Changing a helical minibinder against a helix-turn-helix regulator

This site posed a problem of mixed chemistry. Its leucines, isoleucines and phenylalanines lay among acidic and basic side chains, so a binder had to cover oily surface without stranding a charge away from water. The target was a helix-turn-helix transcriptional regulator from Eubacteriales, or possibly one domain of it. All structures and binding effects described here were computed, and none were measured.

Target sequence: MALKDRIKEERVKLNLNQVELAKIFNVTKQTVSNWESGNRIPDTLMLTKLADFFNISVDSLLGRPSLDRKDSNDKFIDELDSPDDIKELIKVFMSLDEESKEKMLKIAQVFIDEEKQNK

Starting binder: SENISKKDRREFLRSLAFALKSLKEISKEKDKEVKNIMSRVLLTRWKNVIKKLKEKGLRILEKIGKEIYKIFEIILEKIMKQ

This is the structural model for those sequences.
């Protein structure tokens, strides 16, 4: 699939219209329309921002096949599995209000306990 | 006993980490309309995570995911009042 089609697909997947996507990136609706029609190609910095926002790789956004999904040990995924990464997630949670922090800490503790048991 | 593979736990934690980063970015956003759009995107993404867990039969993670969704709604509502 071409980049124009990938951008549209990812936008629709998130239930966004072109105006809403444009507001997120501080561009005009016409700019998003031009991206999705293929009349204009986002520059490298914008491609990175779009990929990050859609939570996909730049290659996936460009329509390149990801053939390594089954045996892919994405460095990012491996980094999230460490006990230190879970502690960093809890630190982000601690910046939230007290009621929400308590609930999220209970959930995070379940994940920490499962990891320590490592059954 | 073991209901959750290392791969499925890792994928869930990655999704959770991304959602938490999104919450932090939403709290920093000063444009109220953009905050609302980003909040809706976060909830849509997390709902899709829950749907995928249900389709995979990962009942424990699905239950946890639903509780997290409720917490995200509460947090986002408080962020929008700022």
């Amino acid at each position: 699939m071409a980049l124009k089609d990938r951008i549209k697909e990812e936008r629709v997947k998130l239930n966004l219209n072109q105006v809403e996507l444009a507001k997120i990136f501080n561009v005009t609706k016409q700019t998003v329309s031009n991206w999705e029609s293929g009349n204009r190609i986002p520059d490298t910095l914008m491609l990175t921002k779009l990929a990050d926002f859609f939570n996909i790789s730049v290659d996936s956004l460009l329509g390149r096949p990801s053939l390594d999904r089954k045996d892919s040990n994405d460095k990012f995924i491996d980094e999230l599995d460490s006990p230190d990464d879970i502690k960093e997630l809890i630190k982000v949670f601690m910046s939230l209000d007290e009621e929400s922090k308590e609930k999220m800490l209970k959930i995070a503790q379940v994940f920490i306990d499962e990891e320590k048991q490592n059954k | 006993s073991e209901n959750i593979s290392k791969k499925d736990r890792r994928e869930f934690l990655r999704s959770l980490a991304f959602a938490l980063k999104s919450l932090k970015e939403i709290s920093k956003e000063k444009d109220k309309e953009v905050k609302n759009i980003m909040s809706r995107v976060l909830l849509t993404r997390w709902k899709n995570v829950i749907k995928k867990l249900k389709e995979k039969g990962l009942r424990i993670l699905e239950k946890i995911g639903k509780e997290i969704y409720k917490i995200f709604e509460i947090i986002l509502e408080k962020i929008m009042k700022q």

The binder had 82 residues and three helices. Its first helix lay against target residues including L80, I86 and L89, its second against target L14, E20, K23, I24 and F53, and its third against target I107 and F111. Each mutant was built from and compared with the parent, meaning the best design up to that point. Residues belong to the binder unless marked as the target's.

L16G/F18T/R45M was predicted to destabilize the complex. On the second helix, methionine still rested on target L14 but could not make arginine's hydrogen bond to the backbone of target F53. On the first, T18 stayed against target N55, while glycine replaced a leucine that had only grazed the target. The lost bond or glycine's poor helix propensity may have been responsible.

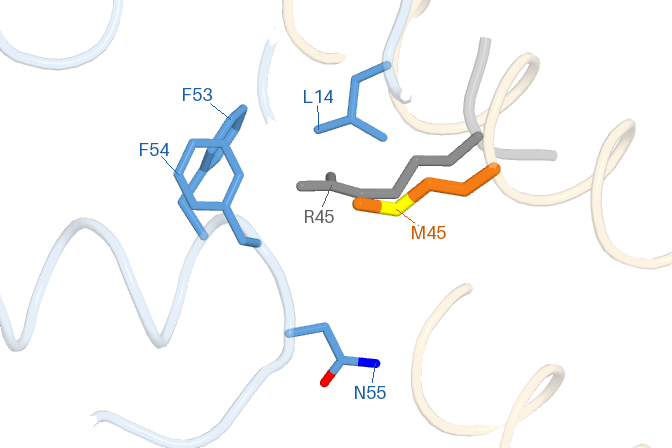
R45M beside target L14, F53 and N55, with the old side chain gray, the new one orange and target residues blue. Here and below, any dashes link polar atoms that lie close in one sampled model; the description keeps to bonds found in a majority of the models.

E2P/L13I/R45E was predicted to be severely damaging, and no reliable bound structure emerged. E2, in a loop, had made no lasting contact, but L13 had nestled against target I86 and F111. A beta-branched side chain may have fitted poorly there, and glutamate at 45 could not donate a hydrogen bond to the backbone of target F53.

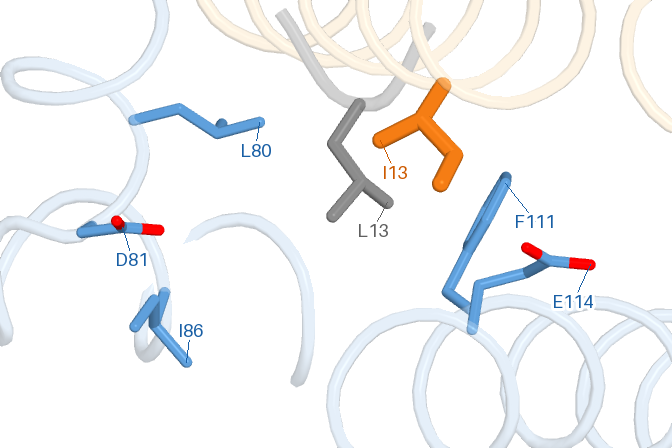
L13I near target L80, I86 and F111.

With A17D/F18H, the modelled interface deteriorated. A17, on the first helix, had sat against target L80 and L89, whereas aspartate only brushed the latter. Histidine preserved the contact with target N55. A charge beside leucines could have been costly in this arrangement, though neither change was tested alone.

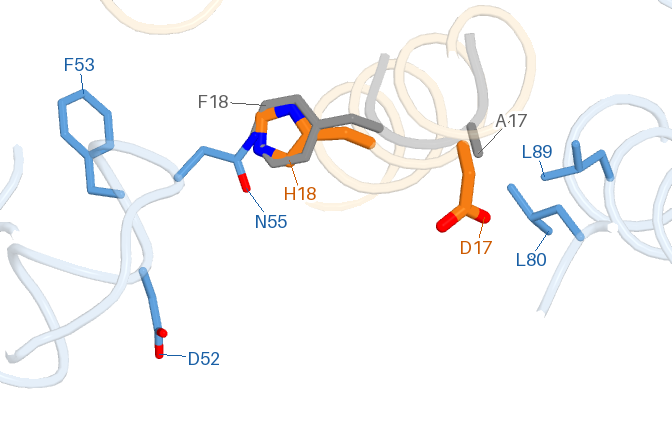
A17D and F18H with target N55, L80 and L89.

E2D/I74A was predicted to be tolerated, with no clear gain. D2 came just within reach of target E114, and alanine on the third helix gave up a faint contact with target K103. Although the salt bridge from K78 to target E99 also disappeared, both changed positions seemed peripheral.

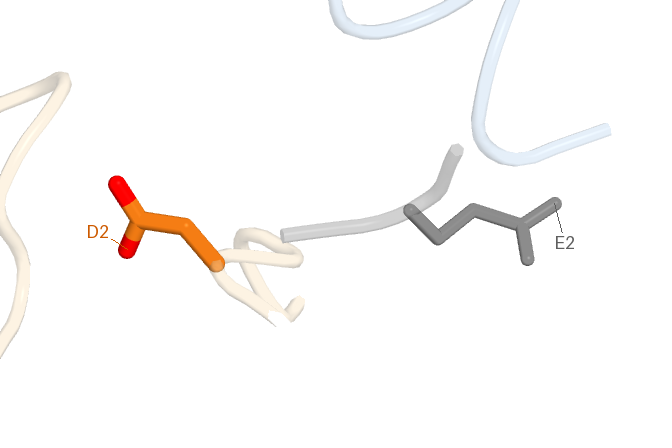
E2D, with the old binder overlaid on the new pose and no target residue near enough to draw.

The predicted effect of R10K/T44V was neutral. On the first helix, lysine lost arginine's salt bridge to target D81, suggesting that this pair was dispensable here. Valine, much like threonine in shape, kept the second helix in contact with target L14.

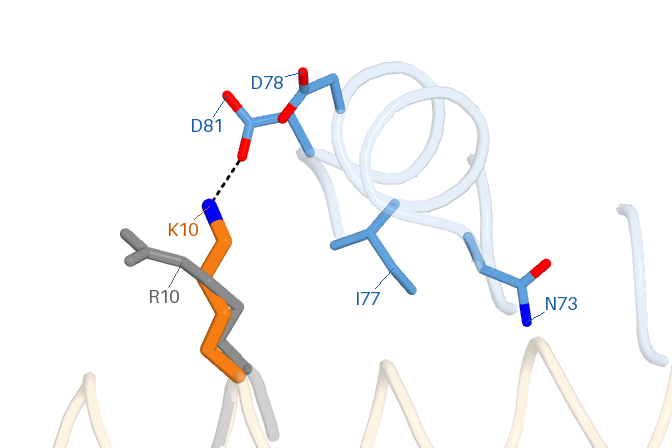
R10K near target I77, D78 and D81.

L13Y/I64L was predicted to bind about as tightly as the parent. Tyrosine covered target I86 and F111 as leucine had, so position 13 apparently had room for a ring. On the third helix, residue 64 traded target F111 for target I107, one nonpolar partner for another.

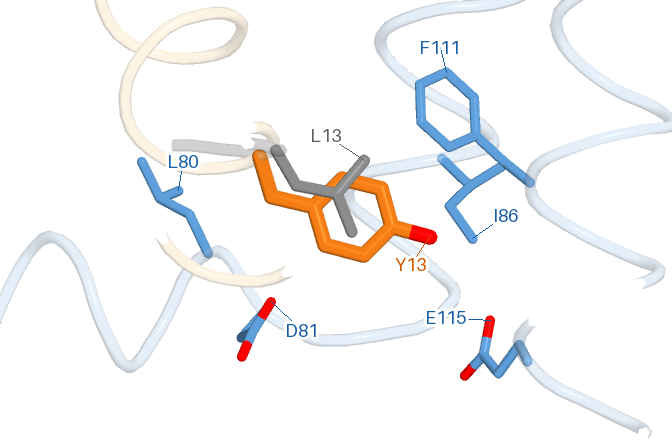
L13Y near target I86 and F111.

For R10W/R45F, the modelled interface was about as good as before. Tryptophan replaced the salt bridge to target D81 with a hydrogen bond to target D78 and packing along target D78, L80 and D81. F45 lost the backbone bond and only skimmed target L14, while N48 gained a bond to the backbone of target K13. Gains may have offset losses.

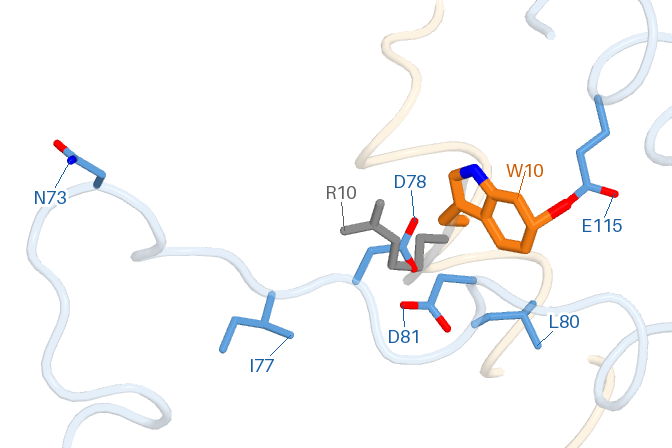
R10W with target D78, L80 and D81.

F18V/E33D/V41I was predicted to destabilize the complex greatly, leaving its geometry uncertain. On the parent's second helix, V41 had fitted among target L14, L16 and F53, and E33 had paired with target K23. Isoleucine may have crowded that patch, aspartate may have fallen short of the lysine, and valine removed the ring beside target N55.

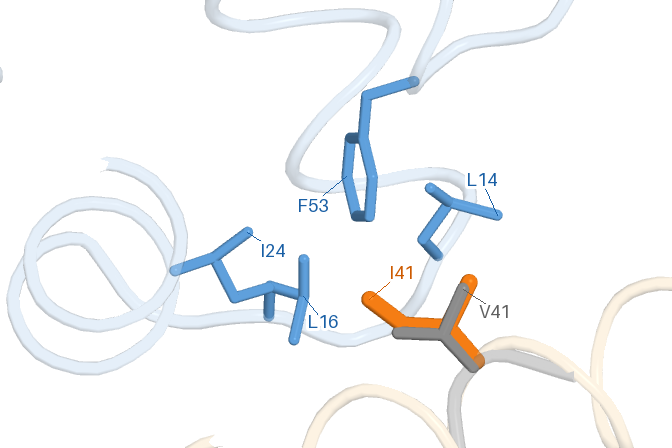
V41I overlaid on the parent's pose, with target L14, L16, I24 and F53.

The predicted effect of R40Y/V41D was strongly negative, and the binder could not be placed with confidence. R40 had formed a salt bridge with target E20 and a hydrogen bond to the backbone of target N15. Tyrosine removed that positive charge, while aspartate put a carboxylate where valine had met nonpolar side chains. Either was a plausible cause.

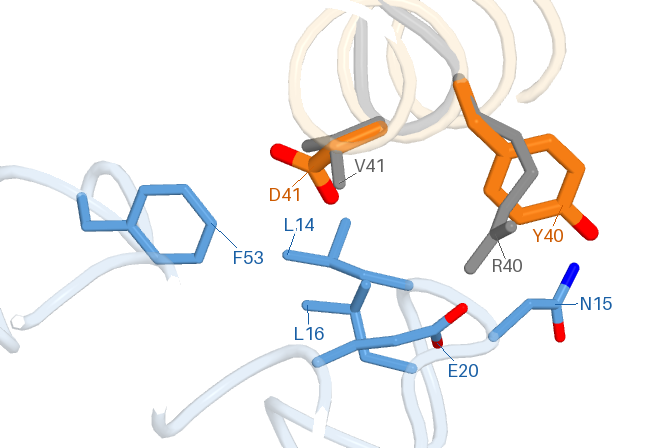
R40Y and V41D overlaid on the parent's pose, with target L14, N15, L16, E20 and F53.

E33L/N48A was predicted to bind more weakly. Leucine lost both the salt bridge and the packing that glutamate had made with target K23, and alanine dropped a slight contact with target K13. The missing charge pair was the likelier explanation, although contacts on the third helix were lost too.

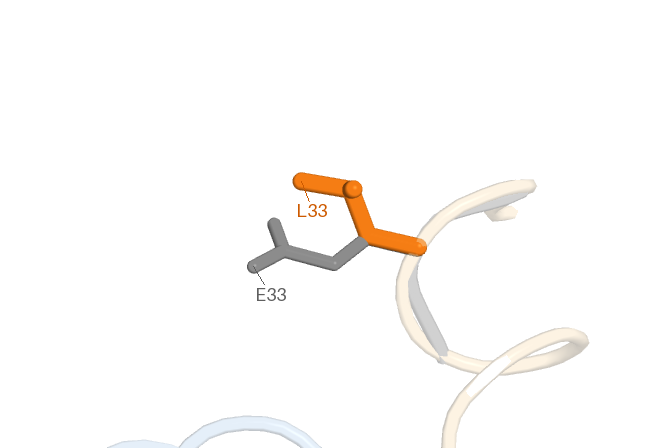
E33L, with the old binder overlaid on the new pose and no target residue in drawing range.

R40D/E67R was predicted to be highly damaging and gave no trustworthy binding mode. Both changes reversed a charge. E67, on the third helix, had hardly reached target I107, whereas R40 had paired with target E20, so repulsion between that glutamate and D40 seemed the more probable cause.

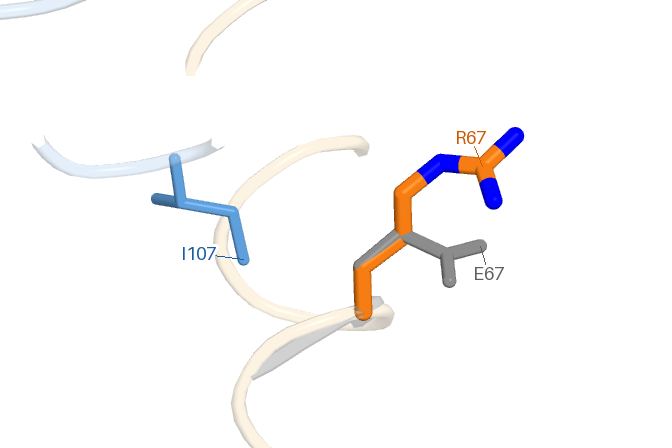
E67R overlaid on the parent's pose, near target I107.

A17D/V41A was predicted to stabilize the complex, and it became the parent. Alanine kept only target F53 from valine's contacts, and D17 had no lasting partner. Elsewhere, K6 gained a salt bridge to target D81, N48 bonded to the backbone of target K13, and I64 met target I107. Since A17D had also appeared in a poorer mutant, the smaller residue at 41 may have let the helix settle better, but this was not isolated.

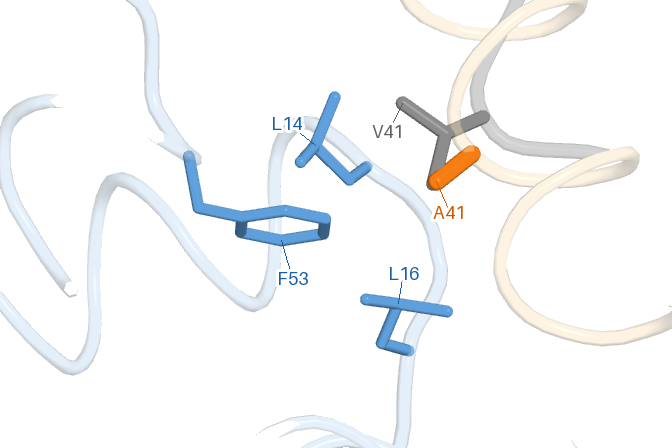
V41A with target L14, L16 and F53.

With F18Y/L20F, the modelled interface deteriorated. Tyrosine added hydrogen bonds to the backbone of target D52 and F53, and phenylalanine, also on the first helix, reached target L89 as well as F93. I75 lost its contact with target L96, but the mostly richer contacts did not explain the outcome.

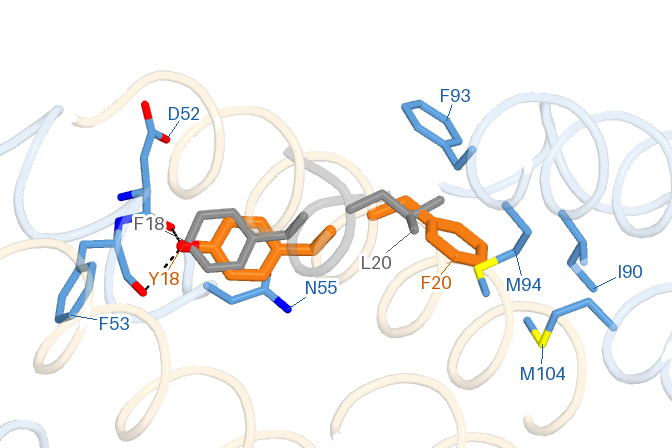
F18Y and L20F with target D52, F53, N55 and F93.

L23A/I60E was predicted to be advantageous and was carried forward. Neither position made much contact before or after: A23 grazed target F111, and residue 60 moved from the fringe of target E114 to that of target L96. The binder shifted, however, bringing F18 onto target F53 and M38 onto target I24, while R9 lost a salt bridge to target E115. The benefit probably came from this repositioning.

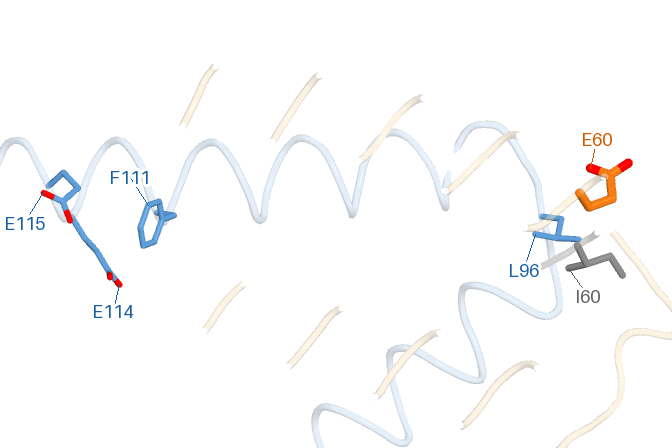
I60E with target L96, F111, E114 and E115.

S1D/R45K/E67A was predicted to bind much more weakly. Residue 1 stayed clear of the target, and lysine reproduced arginine's contacts with target L14 and F53. In this parent, though, E67 had formed a salt bridge with target K101, which alanine removed. That loss may have driven the accompanying shift, in which F18 left target D52 and F53.

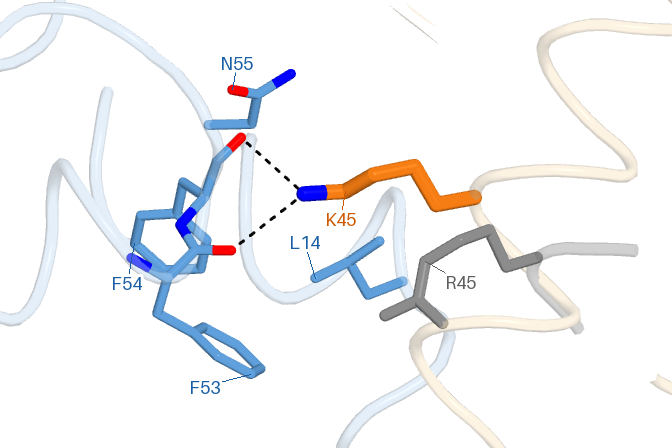
R45K beside target L14, F53 and N55.

E33V/I37F was predicted to destabilize the complex severely, with no dependable structure to inspect. I37, on the second helix, had fitted against target E20, K23 and I24, where a rigid ring may have been too bulky. Valine also removed the acidic partner of target K23.

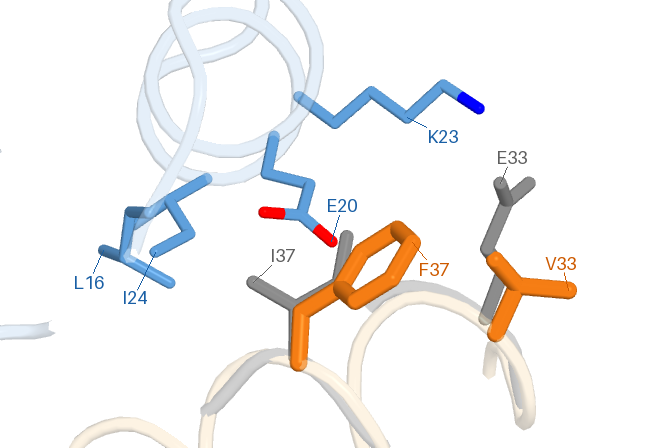
E33V and I37F overlaid on the parent's pose, with target E20, K23 and I24.

The predicted effect of F18H/K21R/N36S was positive, making it the new parent. Histidine exchanged packing on target D52 and F53 for a hydrogen bond to the backbone of target D52, and stayed against target N55. R21 formed a salt bridge with the same aspartate, where lysine had made no lasting contact. Residue 36 remained uninvolved. As the binder shifted, R10 paired with target D81 and I64 met target M94. F18H had earlier been part of a poorer mutant, so its value may have depended on R21 or the altered pose.

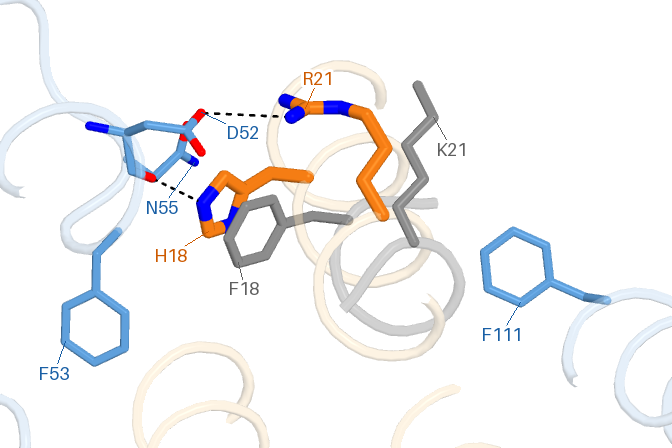
F18H and K21R with target D52, F53 and N55.

L13G/A41G was predicted to be very damaging. Glycine at 13 abandoned target I86, and glycine at 41 lost target F53 and only brushed target L14. The binder moved, and the salt bridge from R10 to target D81 broke. Removing these side chains probably cost both nonpolar packing and helix stability.

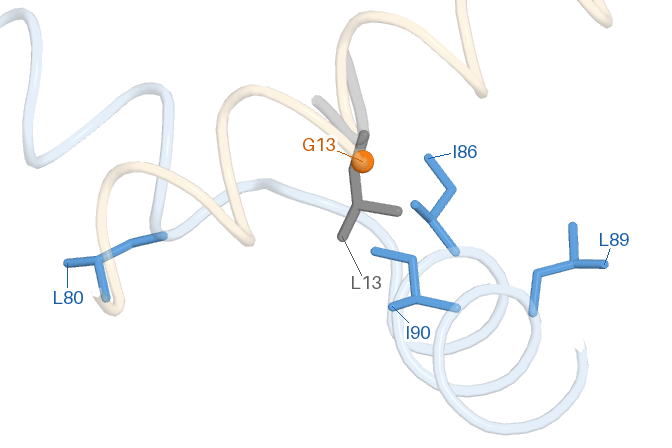
L13G near target L80, I86, L89 and I90.

H18W/I71V was predicted to bind more weakly. Tryptophan stayed on target N55 but moved its backbone hydrogen bond from target D52 to F53, while V71, on the third helix, lightly touched target L105. A41 slid from target F53 to target L16, and D17 approached the like-charged target D74. The larger ring may have pushed the interface into a less favorable fit.

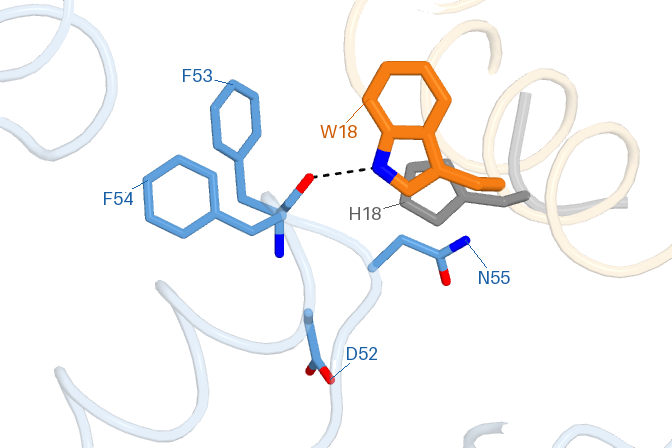
H18W with target D52, F53 and N55.

The best design overall was the one obtained with F18H/K21R/N36S, which also inherited A17D/V41A and L23A/I60E. It was predicted to bind far more tightly than the starting binder, and its interface was modelled with confidence.

Final binder: SENISKKDRREFLRSLDHALRSAKEISKEKDKEVKSIMSRALLTRWKNVIKKLKEKGLRELEKIGKEIYKIFEIILEKIMKQ

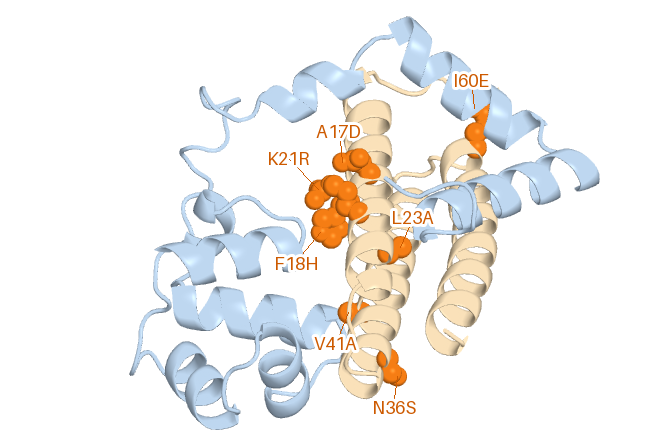
The whole final complex, with the target pale blue, the binder pale orange and side chains that differ from the start as orange spheres.

Because changes always came in groups, the preferences of single positions remained inferences. On the second helix, the predictions favored alanine at 41 against target F53, an aliphatic I37 and M38 on target I24, and complementary charges alongside, with E33 facing target K23 and R40 facing target E20. T44 and R45 covered target L14, while R45 and N48 bonded to the target backbone. Valine at 44 and phenylalanine at 45 appeared in mutants that held level.

On the first helix, the predictions favored leucine at 13 on target I86, with tyrosine tolerated in the starting pose, and H18 with R21 at target D52. K6 and R10 paired with target D81, though position 10 seemed forgiving. The third helix ended up with nonpolar I64 and I68 on target F93 and an acidic E67 at target K101.

The predictions argued against glycine at contacting helix positions, isoleucine or aspartate at 41, a ring at 37, tyrosine or tryptophan at 18, and removing the charges at 33, 40 or, once it was paired, 67. Overall they favored side chains of modest size on the nonpolar patches, with matched charges around the edges.